# Shaping a nanobody against Enhancer of rudimentary homolog

A tyrosine sits on a strand of Enhancer of rudimentary homolog from Galdieria, offering a partner both an aromatic ring and a hydroxyl group. It belongs to the site we examine here, a surface built mostly from strands that mixes leucines and a phenylalanine with polar side chains. Our binder is a nanobody.

Target sequence: MGFSPVLVLVQWNRNKSSKTFYEYPSLEEALQGLCSWYENQLRQVQPHLVRIRYEANDLLHFLQQLTQLECLLYDSREGKYIPYGKEWIKQRMLGFLTRKANMK

Starting nanobody: DVQLVESGGGLVQPGGSLRLSCAASESISNIAILAWYRQGPGEQRELVAVILASGNSGYADSVKGRFTISRDNAKNMVYLLMSNLRPEDTAVYYCNRLNDRPWGQGTQVTVSS

Predicted structure:
Amino acid sequence: MGFSPVLVLVQWNRNKSSKTFYEYPSLEEALQGLCSWYENQLRQVQPHLVRIRYEANDLLHFLQQLTQLECLLYDSREGKYIPYGKEWIKQRMLGFLTRKANMK
Amino acid sequence: DVQLVESGGGLVQPGGSLRLSCAASESISNIAILAWYRQGPGEQRELVAVILASGNSGYADSVKGRFTISRDNAKNMVYLLMSNLRPEDTAVYYCNRLNDRPWGQGTQVTVSS
Repeated sequence: MGFSPVLVLVQWNRNKSSKTFYEYPSLEEALQGLCSWYENQLRQVQPHLVRIRYEANDLLHFLQQLTQLECLLYDSREGKYIPYGKEWIKQRMLGFLTRKANMK
Repeated sequence: DVQLVESGGGLVQPGGSLRLSCAASESISNIAILAWYRQGPGEQRELVAVILASGNSGYADSVKGRFTISRDNAKNMVYLLMSNLRPEDTAVYYCNRLNDRPWGQGTQVTVSS
């Protein structure tokens, strides 16, 4: 149990018991984590598909509809975590997804 | 720098409830992120709950649905309401700004039948 530079706070549904956080060693891994969670949801409702495919806008819409989503990034110069909201996360996710698509 | 002092711990039976309190030496209105951590016997300190100035919050999987973090800026207090306590929740609980140092003395919670 060490220091985690990134925490993502999320409430997955309207039930308060769905409020959780996830720890990541980097922003890139946090963005991948959000993608993986969304992909897992798609698999559960579409179990007949071998591969899950979605457009970036589908994921961004999903993130926007979450009751709570915050990304806390540790800023070593300030010595503290800086919280970022949904709009910031969506912009970084779009860039991340574009980079992933180009790497294929 | 703000000082944070924990209290409210004690001995409780499984299934019981406790409310931990964290008193701040200065206004917490401008503290963006506050947290509760815990350290069980022979374990490393772990993050349990986080609350932002907005009131948005998050919990470790082991406690979500059972614990509620809250803040009262008017009283300069942070709380952790613990319900349906289990022996695995036995630990010293610490309140702090997220990943800040130094740590306070903590407050001991013991869940035992």

Residues are numbered sequentially along each chain, not by an antibody convention. Every structure and outcome here comes from computation, and none has been checked by experiment.

At the start, the binder's Ile33, Leu98 and Asn99 lie against the target's Tyr81. The binder's CDR2 loop runs past the target's Leu9, Lys19 to Phe21, Gln68, Glu70 and Leu72, with framework residues adding to the interface. Each step makes one replacement in the working design, the best one so far, and is judged against it.

## 1. Leu98 to Ile

What happens when the binder's Leu98, in CDR3, becomes its isomer Ile?

Prediction: Binding is reduced. Leu98 rests against the target's Leu7 and Tyr81, whereas the Ile variant cannot be placed reliably. Isoleucine is just as hydrophobic but branches next to the backbone, which may keep it from reaching the same surface. Leu98 stays.

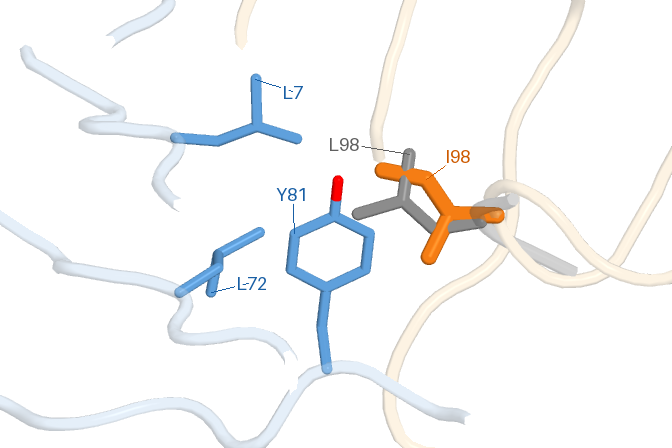
Leu98 to Ile near the target's Leu7, Leu72 and Tyr81, with the old side chain gray, the new one orange and target residues blue. Each close-up shows one of several predicted models, with close polar atoms joined by dashes; only those that persist from model to model count as bonds in the text.

## 2. Tyr59 to Trp

How does the design respond if Tyr59, in CDR2, becomes Trp?

Prediction: The replacement reduces binding. The binder's Tyr59 leans on the target's Lys19, while its backbone hydrogen-bonds to Thr20 and to the backbone of Phe21. With Trp, no dependable arrangement emerges. The double ring may be too bulky to sit so close to the target strand, and Tyr59 is retained.

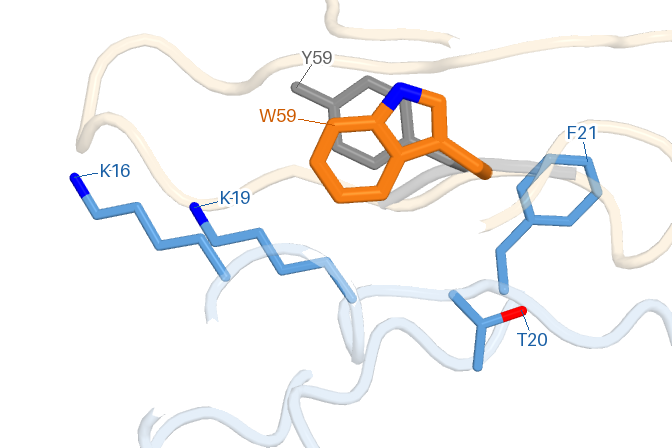
Tyr59 to Trp, shown with the target's Lys16, Lys19, Thr20 and Phe21.

## 3. Gly58 to Pro

Suppose the neighbouring Gly58, also in CDR2, becomes Pro. What follows?

Prediction: Binding is sharply reduced. The binder's Gly58 only grazes the target's Leu9, Lys19, Thr20 and Phe21, and the Pro variant has no trustworthy binding position. Proline adds bulk and constrains the backbone, either of which could disturb a loop running this near the target. We keep Gly58.

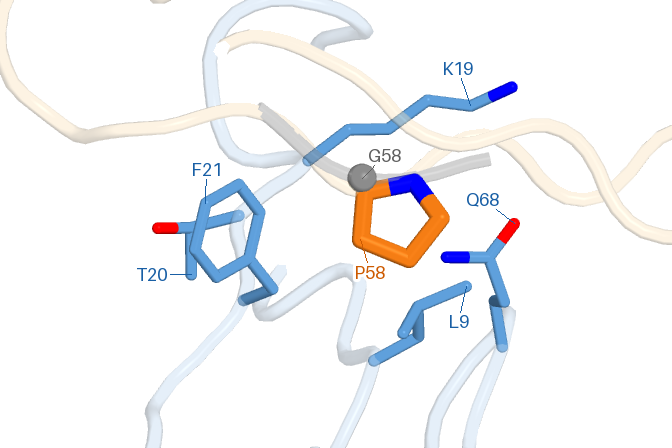
Gly58 to Pro, overlaid on the earlier design's pose, with the target's Leu9, Lys19, Thr20, Phe21 and Gln68.

## 4. Leu98 to Phe

Back in CDR3, what does replacing Leu98 with Phe do?

Prediction: Binding is improved. Phe98 keeps leucine's contacts with the target's Leu7 and Tyr81 and also reaches Glu23. A flat ring plausibly covers this largely hydrophobic patch more fully.

The rest of the interface adjusts. The binder's Ile33 now meets Leu7, its Val50 meets Phe21, and its Ser54 hydrogen-bonds to Glu70. Its Ser57 loses hydrogen bonds to Lys19 and Gln68, and its Tyr59 loses the backbone bond with Phe21. Phe98 enters the working design.

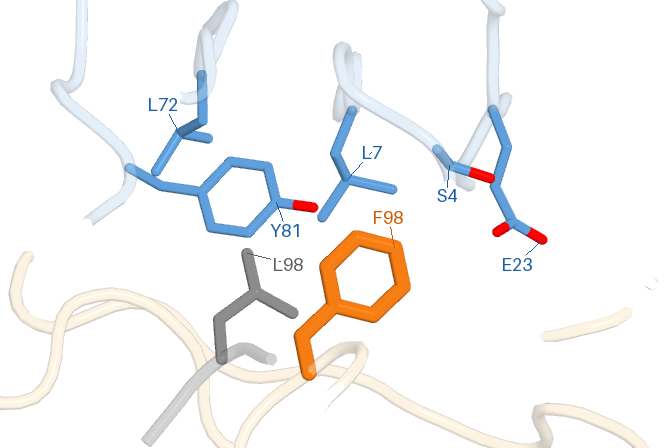
Leu98 to Phe among the target's Ser4, Leu7, Glu23, Leu72 and Tyr81.

## 5. Tyr59 to Phe

What if Tyr59 in CDR2 becomes Phe, losing its hydroxyl?

Prediction: Binding is essentially unchanged. In the working design, the binder's Tyr59 lies against the target's Lys19 and uses its backbone to bond with Thr20 and the Lys19 backbone. Phe59 does all the same things, so the hydroxyl appears dispensable. With no clear gain, Tyr59 remains.

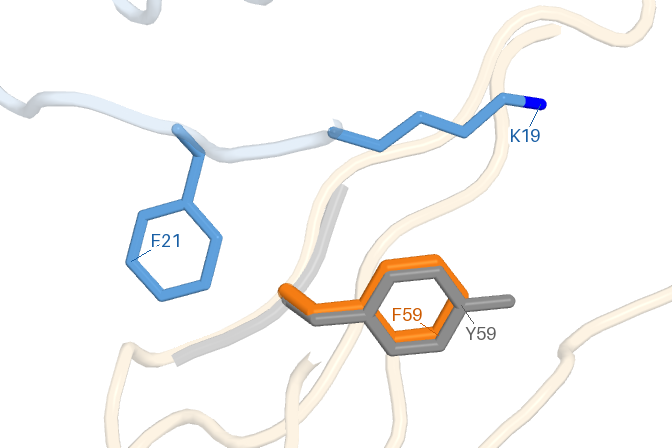
Tyr59 to Phe beside the target's Lys19 and Phe21.

## 6. Phe98 to Val

Where does replacing Phe98 in CDR3 with Val leave the design?

Prediction: Binding is greatly reduced. The ring spans the target's Leu7, Glu23 and Tyr81, and with Val in its place the complex becomes uncertain. Valine is short and, like isoleucine, branched at its first side-chain carbon. Taken together, the variants suggest that this position needs reach as well as hydrophobicity. Phe98 stays.

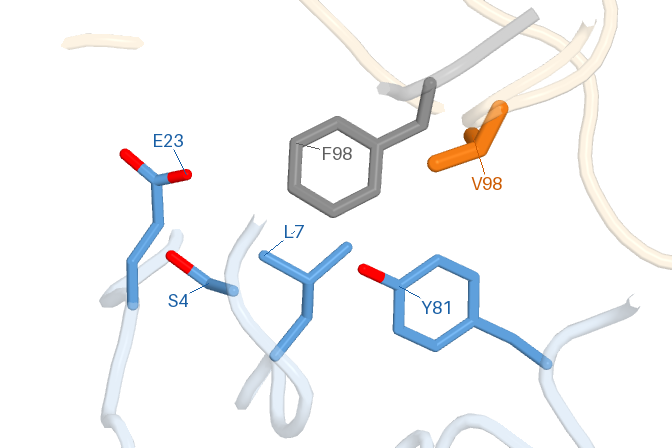
Phe98 to Val, with the target's Ser4, Leu7, Glu23 and Tyr81.

## 7. Tyr59 to Ile

How does the aliphatic Ile fare in place of Tyr59 in CDR2?

Prediction: This replacement leaves binding reduced. Ile59 preserves the backbone hydrogen bonds to the target's Lys19 and Thr20 but no longer packs against Lys19. The binder's Lys64 also stops resting on Thr20, although its Ser57 regains a backbone bond to Gln68. A single aromatic ring seems best matched to the hydrocarbon stem of the target's lysine, so we keep Tyr59.

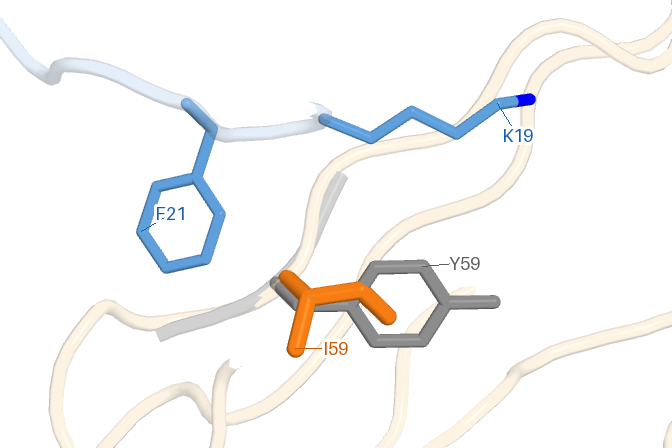
Tyr59 to Ile next to the target's Lys19 and Phe21.

## 8. Ser57 to Gly

What comes of changing Ser57, in CDR2, to Gly?

Prediction: Reduced binding is the result. At this stage the binder's Ser57 merely brushes the target's Leu9 and Lys19, yet the Gly variant has no well-defined placement. Those faint contacts hardly explain the loss. Glycine's extra flexibility may loosen the loop. Ser57 is retained.

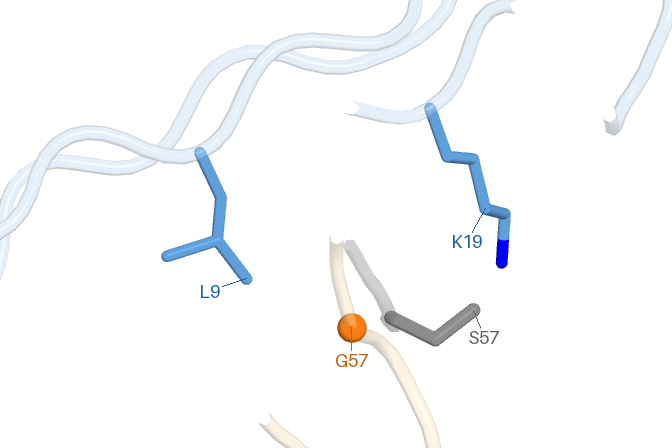
Ser57 to Gly near the target's Leu9 and Lys19.

## 9. Ser54 to Arg

What is the effect of replacing Ser54, in CDR2, with Arg?

Prediction: Binding is strongly reduced. The binder's Ser54 hydrogen-bonds to the target's Glu70. Arginine could in principle form a salt bridge with that glutamate, but the model finds no convincing complex. A long side chain probably fits poorly where a short hydroxyl already reaches its partner. Ser54 stays.

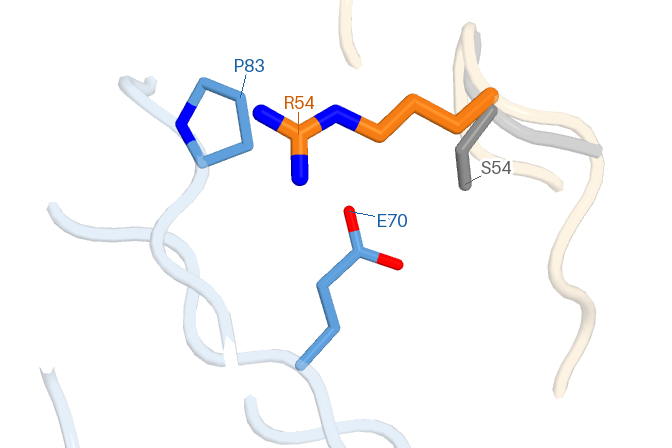
Ser54 to Arg, superimposed on the earlier design's pose, with the target's Glu70 and Pro83.

## 10. Leu52 to Tyr

Now Leu52, in CDR2, becomes Tyr. How does binding respond?

Prediction: It is reduced by a wide margin. The binder's Leu52 sits against the target's Leu9, Glu70 and Leu72, while the Tyr variant cannot be positioned with confidence. The space over these strands is probably too tight for a rigid ring. The working design keeps Leu52.

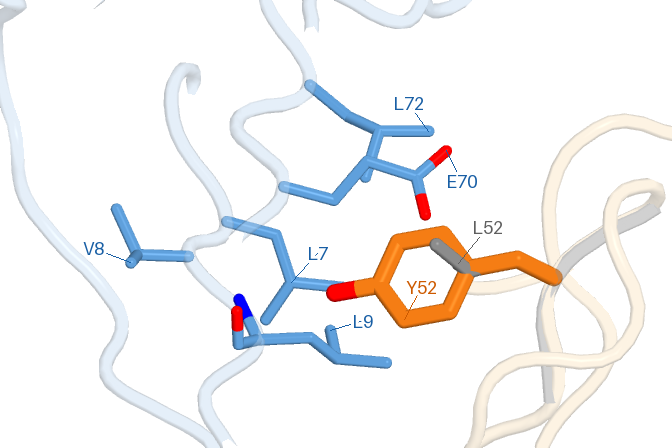
Leu52 to Tyr, laid onto the earlier design's pose, with the target's Leu7, Val8, Leu9, Glu70 and Leu72.

## 11. Leu52 to Val

And what if the same Leu52 becomes Val?

Prediction: Binding is greatly improved. Val52 holds on to the target's Leu9 and Leu72 but no longer presses on Glu70. The binder's Ser57 recovers its hydrogen bond to Lys19 and its backbone bond to Gln68.

The smaller side chain may let CDR2 settle closer while sparing a charged residue a hydrophobic neighbour. That reading also fits the tyrosine result. Val52 joins the working design.

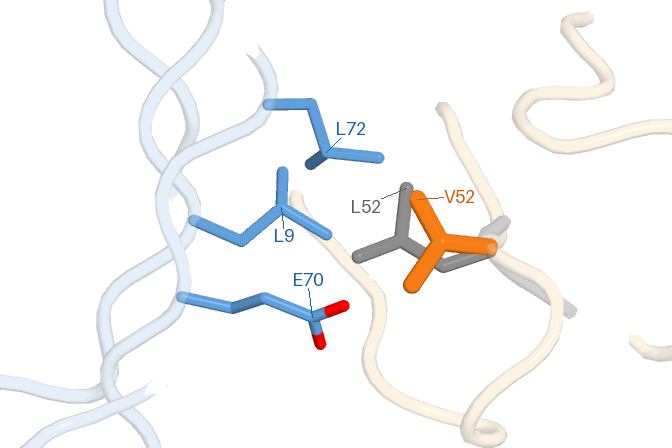
Leu52 to Val against the target's Leu9, Glu70 and Leu72.

## 12. Ser57 to Ala

In this setting, what does changing Ser57 in CDR2 to Ala do?

Prediction: Binding stays about the same. Ala57 gives up the hydrogen bond to the target's Lys19 and keeps the backbone bond to Gln68. The hydroxyl therefore seems to add little. Alongside the glycine result, obtained in an earlier design, this suggests that a steady backbone matters more here. Ser57 remains.

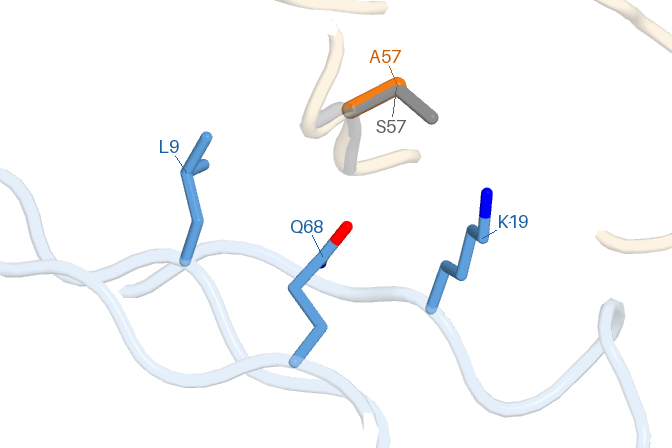
Ser57 to Ala, with the target's Leu9, Lys19 and Gln68.

## 13. Ile33 to Asn

What happens in CDR1 when Ile33 becomes the polar Asn?

Prediction: A large reduction in binding follows. The binder's Ile33 nestles against the target's Leu7, Leu72 and Tyr81, and Asn33 trades this packing for a hydrogen bond to the Tyr81 backbone. Other contacts go too: the binder's Val50 leaves Phe21, its Phe98 leaves Ser4, and its Lys64 stops bonding to Thr20. A hydrogen bond apparently cannot make up for the lost hydrophobic cover. We keep Ile33.

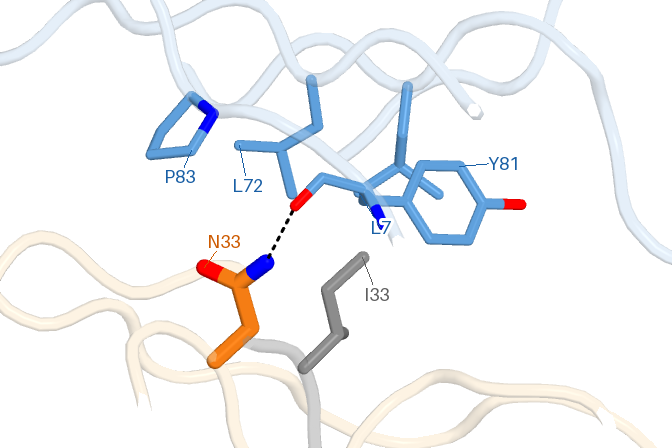
Ile33 to Asn among the target's Leu7, Leu72, Tyr81 and Pro83.

## 14. Gly58 to Arg

How does Arg fare in place of Gly58 in CDR2?

Prediction: Binding is heavily reduced. The binder's Gly58 skims the target's Leu9 and Lys19 to Phe21, and the Arg variant yields no credible complex. As with proline, there may simply be no room for a side chain. Gly58 stays.

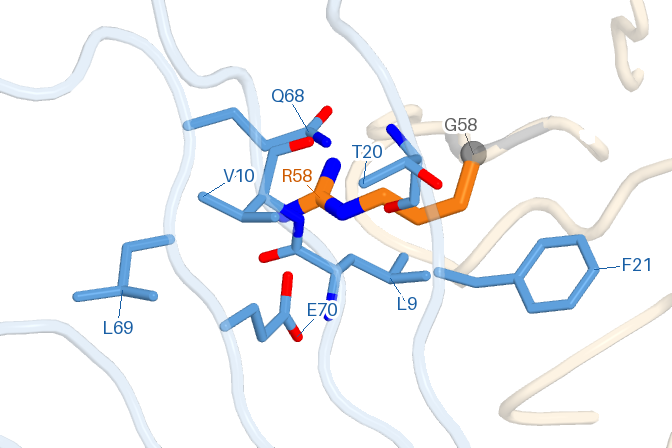
Gly58 to Arg, overlaid on the earlier design's pose, with the target's Leu9, Val10, Thr20, Phe21, Gln68, Leu69 and Glu70.

## 15. Asp100 to Lys

What does a charge reversal in CDR3, Asp100 to Lys, bring?

Prediction: The replacement improves binding. The binder's Asp100 has no lasting contact with the target, and Lys100 only brushes Gly79. Next door, the binder's Asn99 gains a hydrogen bond to the backbone of the target's Gly2, while losing its packing on Phe3 and its bonds to Tyr81 and the Ser4 backbone.

These contacts do not clearly explain the gain, which may come from altered charge or loop shape. Lys100 is carried forward.

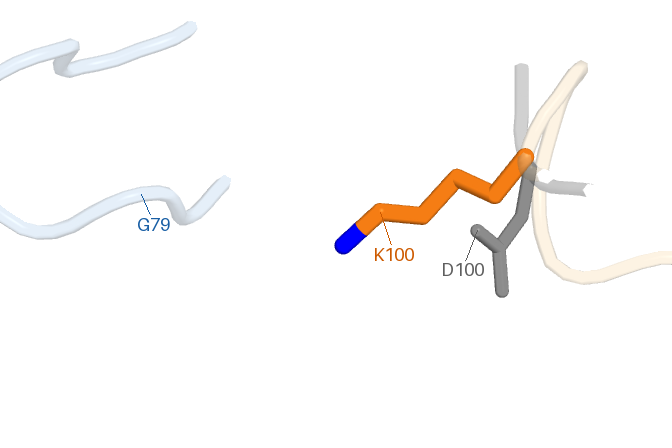
Asp100 to Lys near the target's Gly79.

## 16. Gly58 to Tyr

What if Gly58 in CDR2 becomes Tyr?

Prediction: Binding is reduced substantially. Where glycine makes only glancing contact, Tyr58 packs against the target's Leu9, Val10, Lys19, Thr20 and Phe21 and hydrogen-bonds to Gln68. But the binder's Val52 loses Leu9 and Leu72, and its Ile33 loses Leu7. The ring seems to act as a wedge, making its own contacts at the expense of more valuable ones. Gly58 is retained.

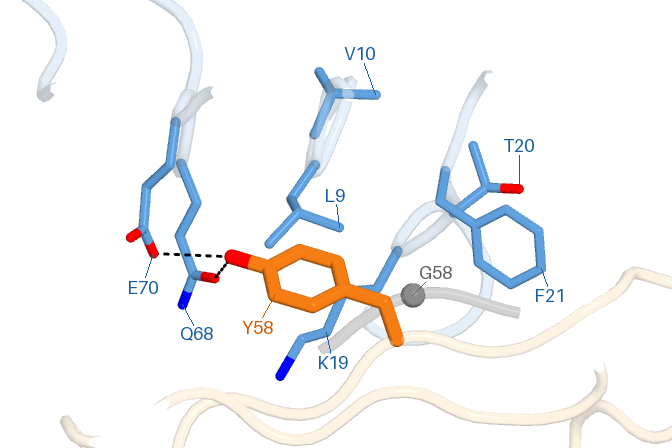
Gly58 to Tyr, with the target's Leu9, Val10, Lys19, Thr20, Phe21, Gln68 and Glu70.

## What this target wants from a binder

The best design carries Leu52 to Val, Leu98 to Phe and Asp100 to Lys. Its predicted binding is greatly improved over the start, and its interface is modelled with confidence.

Final nanobody: DVQLVESGGGLVQPGGSLRLSCAASESISNIAILAWYRQGPGEQRELVAVIVASGNSGYADSVKGRFTISRDNAKNMVYLLMSNLRPEDTAVYYCNRFNKRPWGQGTQVTVSS

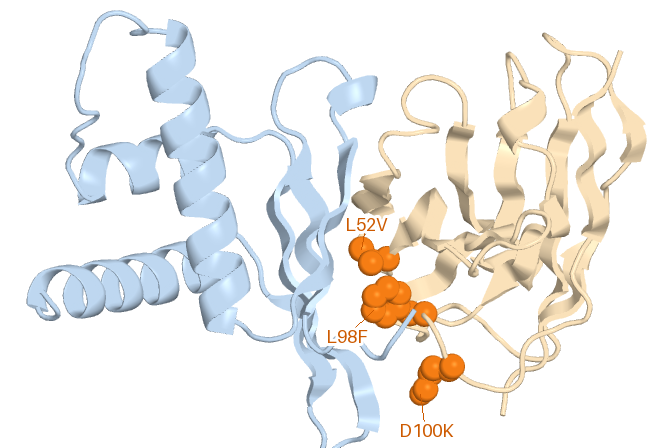
The final complex, with the target pale blue, the binder pale orange and side chains that differ from the start as orange spheres.

The predictions favor hydrophobic side chains sized to the target's patch of Leu7, Leu9, Leu72 and Tyr81. On the binder, that means a far-reaching ring at position 98, an aliphatic Ile at 33 and a compact Val at 52.

Along CDR2, they favor a close approach. The binder keeps Gly at 58, with Ser or Ala at 57 bonding through its backbone to the target's Gln68. Tyr or Phe at 59 lies against Lys19, and the short polar Ser54 and Asn56 bond to Glu70. At the edge of the interface, Lys is preferred to Asp at binder position 100, for reasons that remain unclear.

The replacements the predictions warn against are Ile or Val at 98, polar Asn at 33, Gly at 57, and Trp or Ile at 59. Added bulk at 52, 54 or 58 is especially costly, even when the new side chain makes contacts of its own.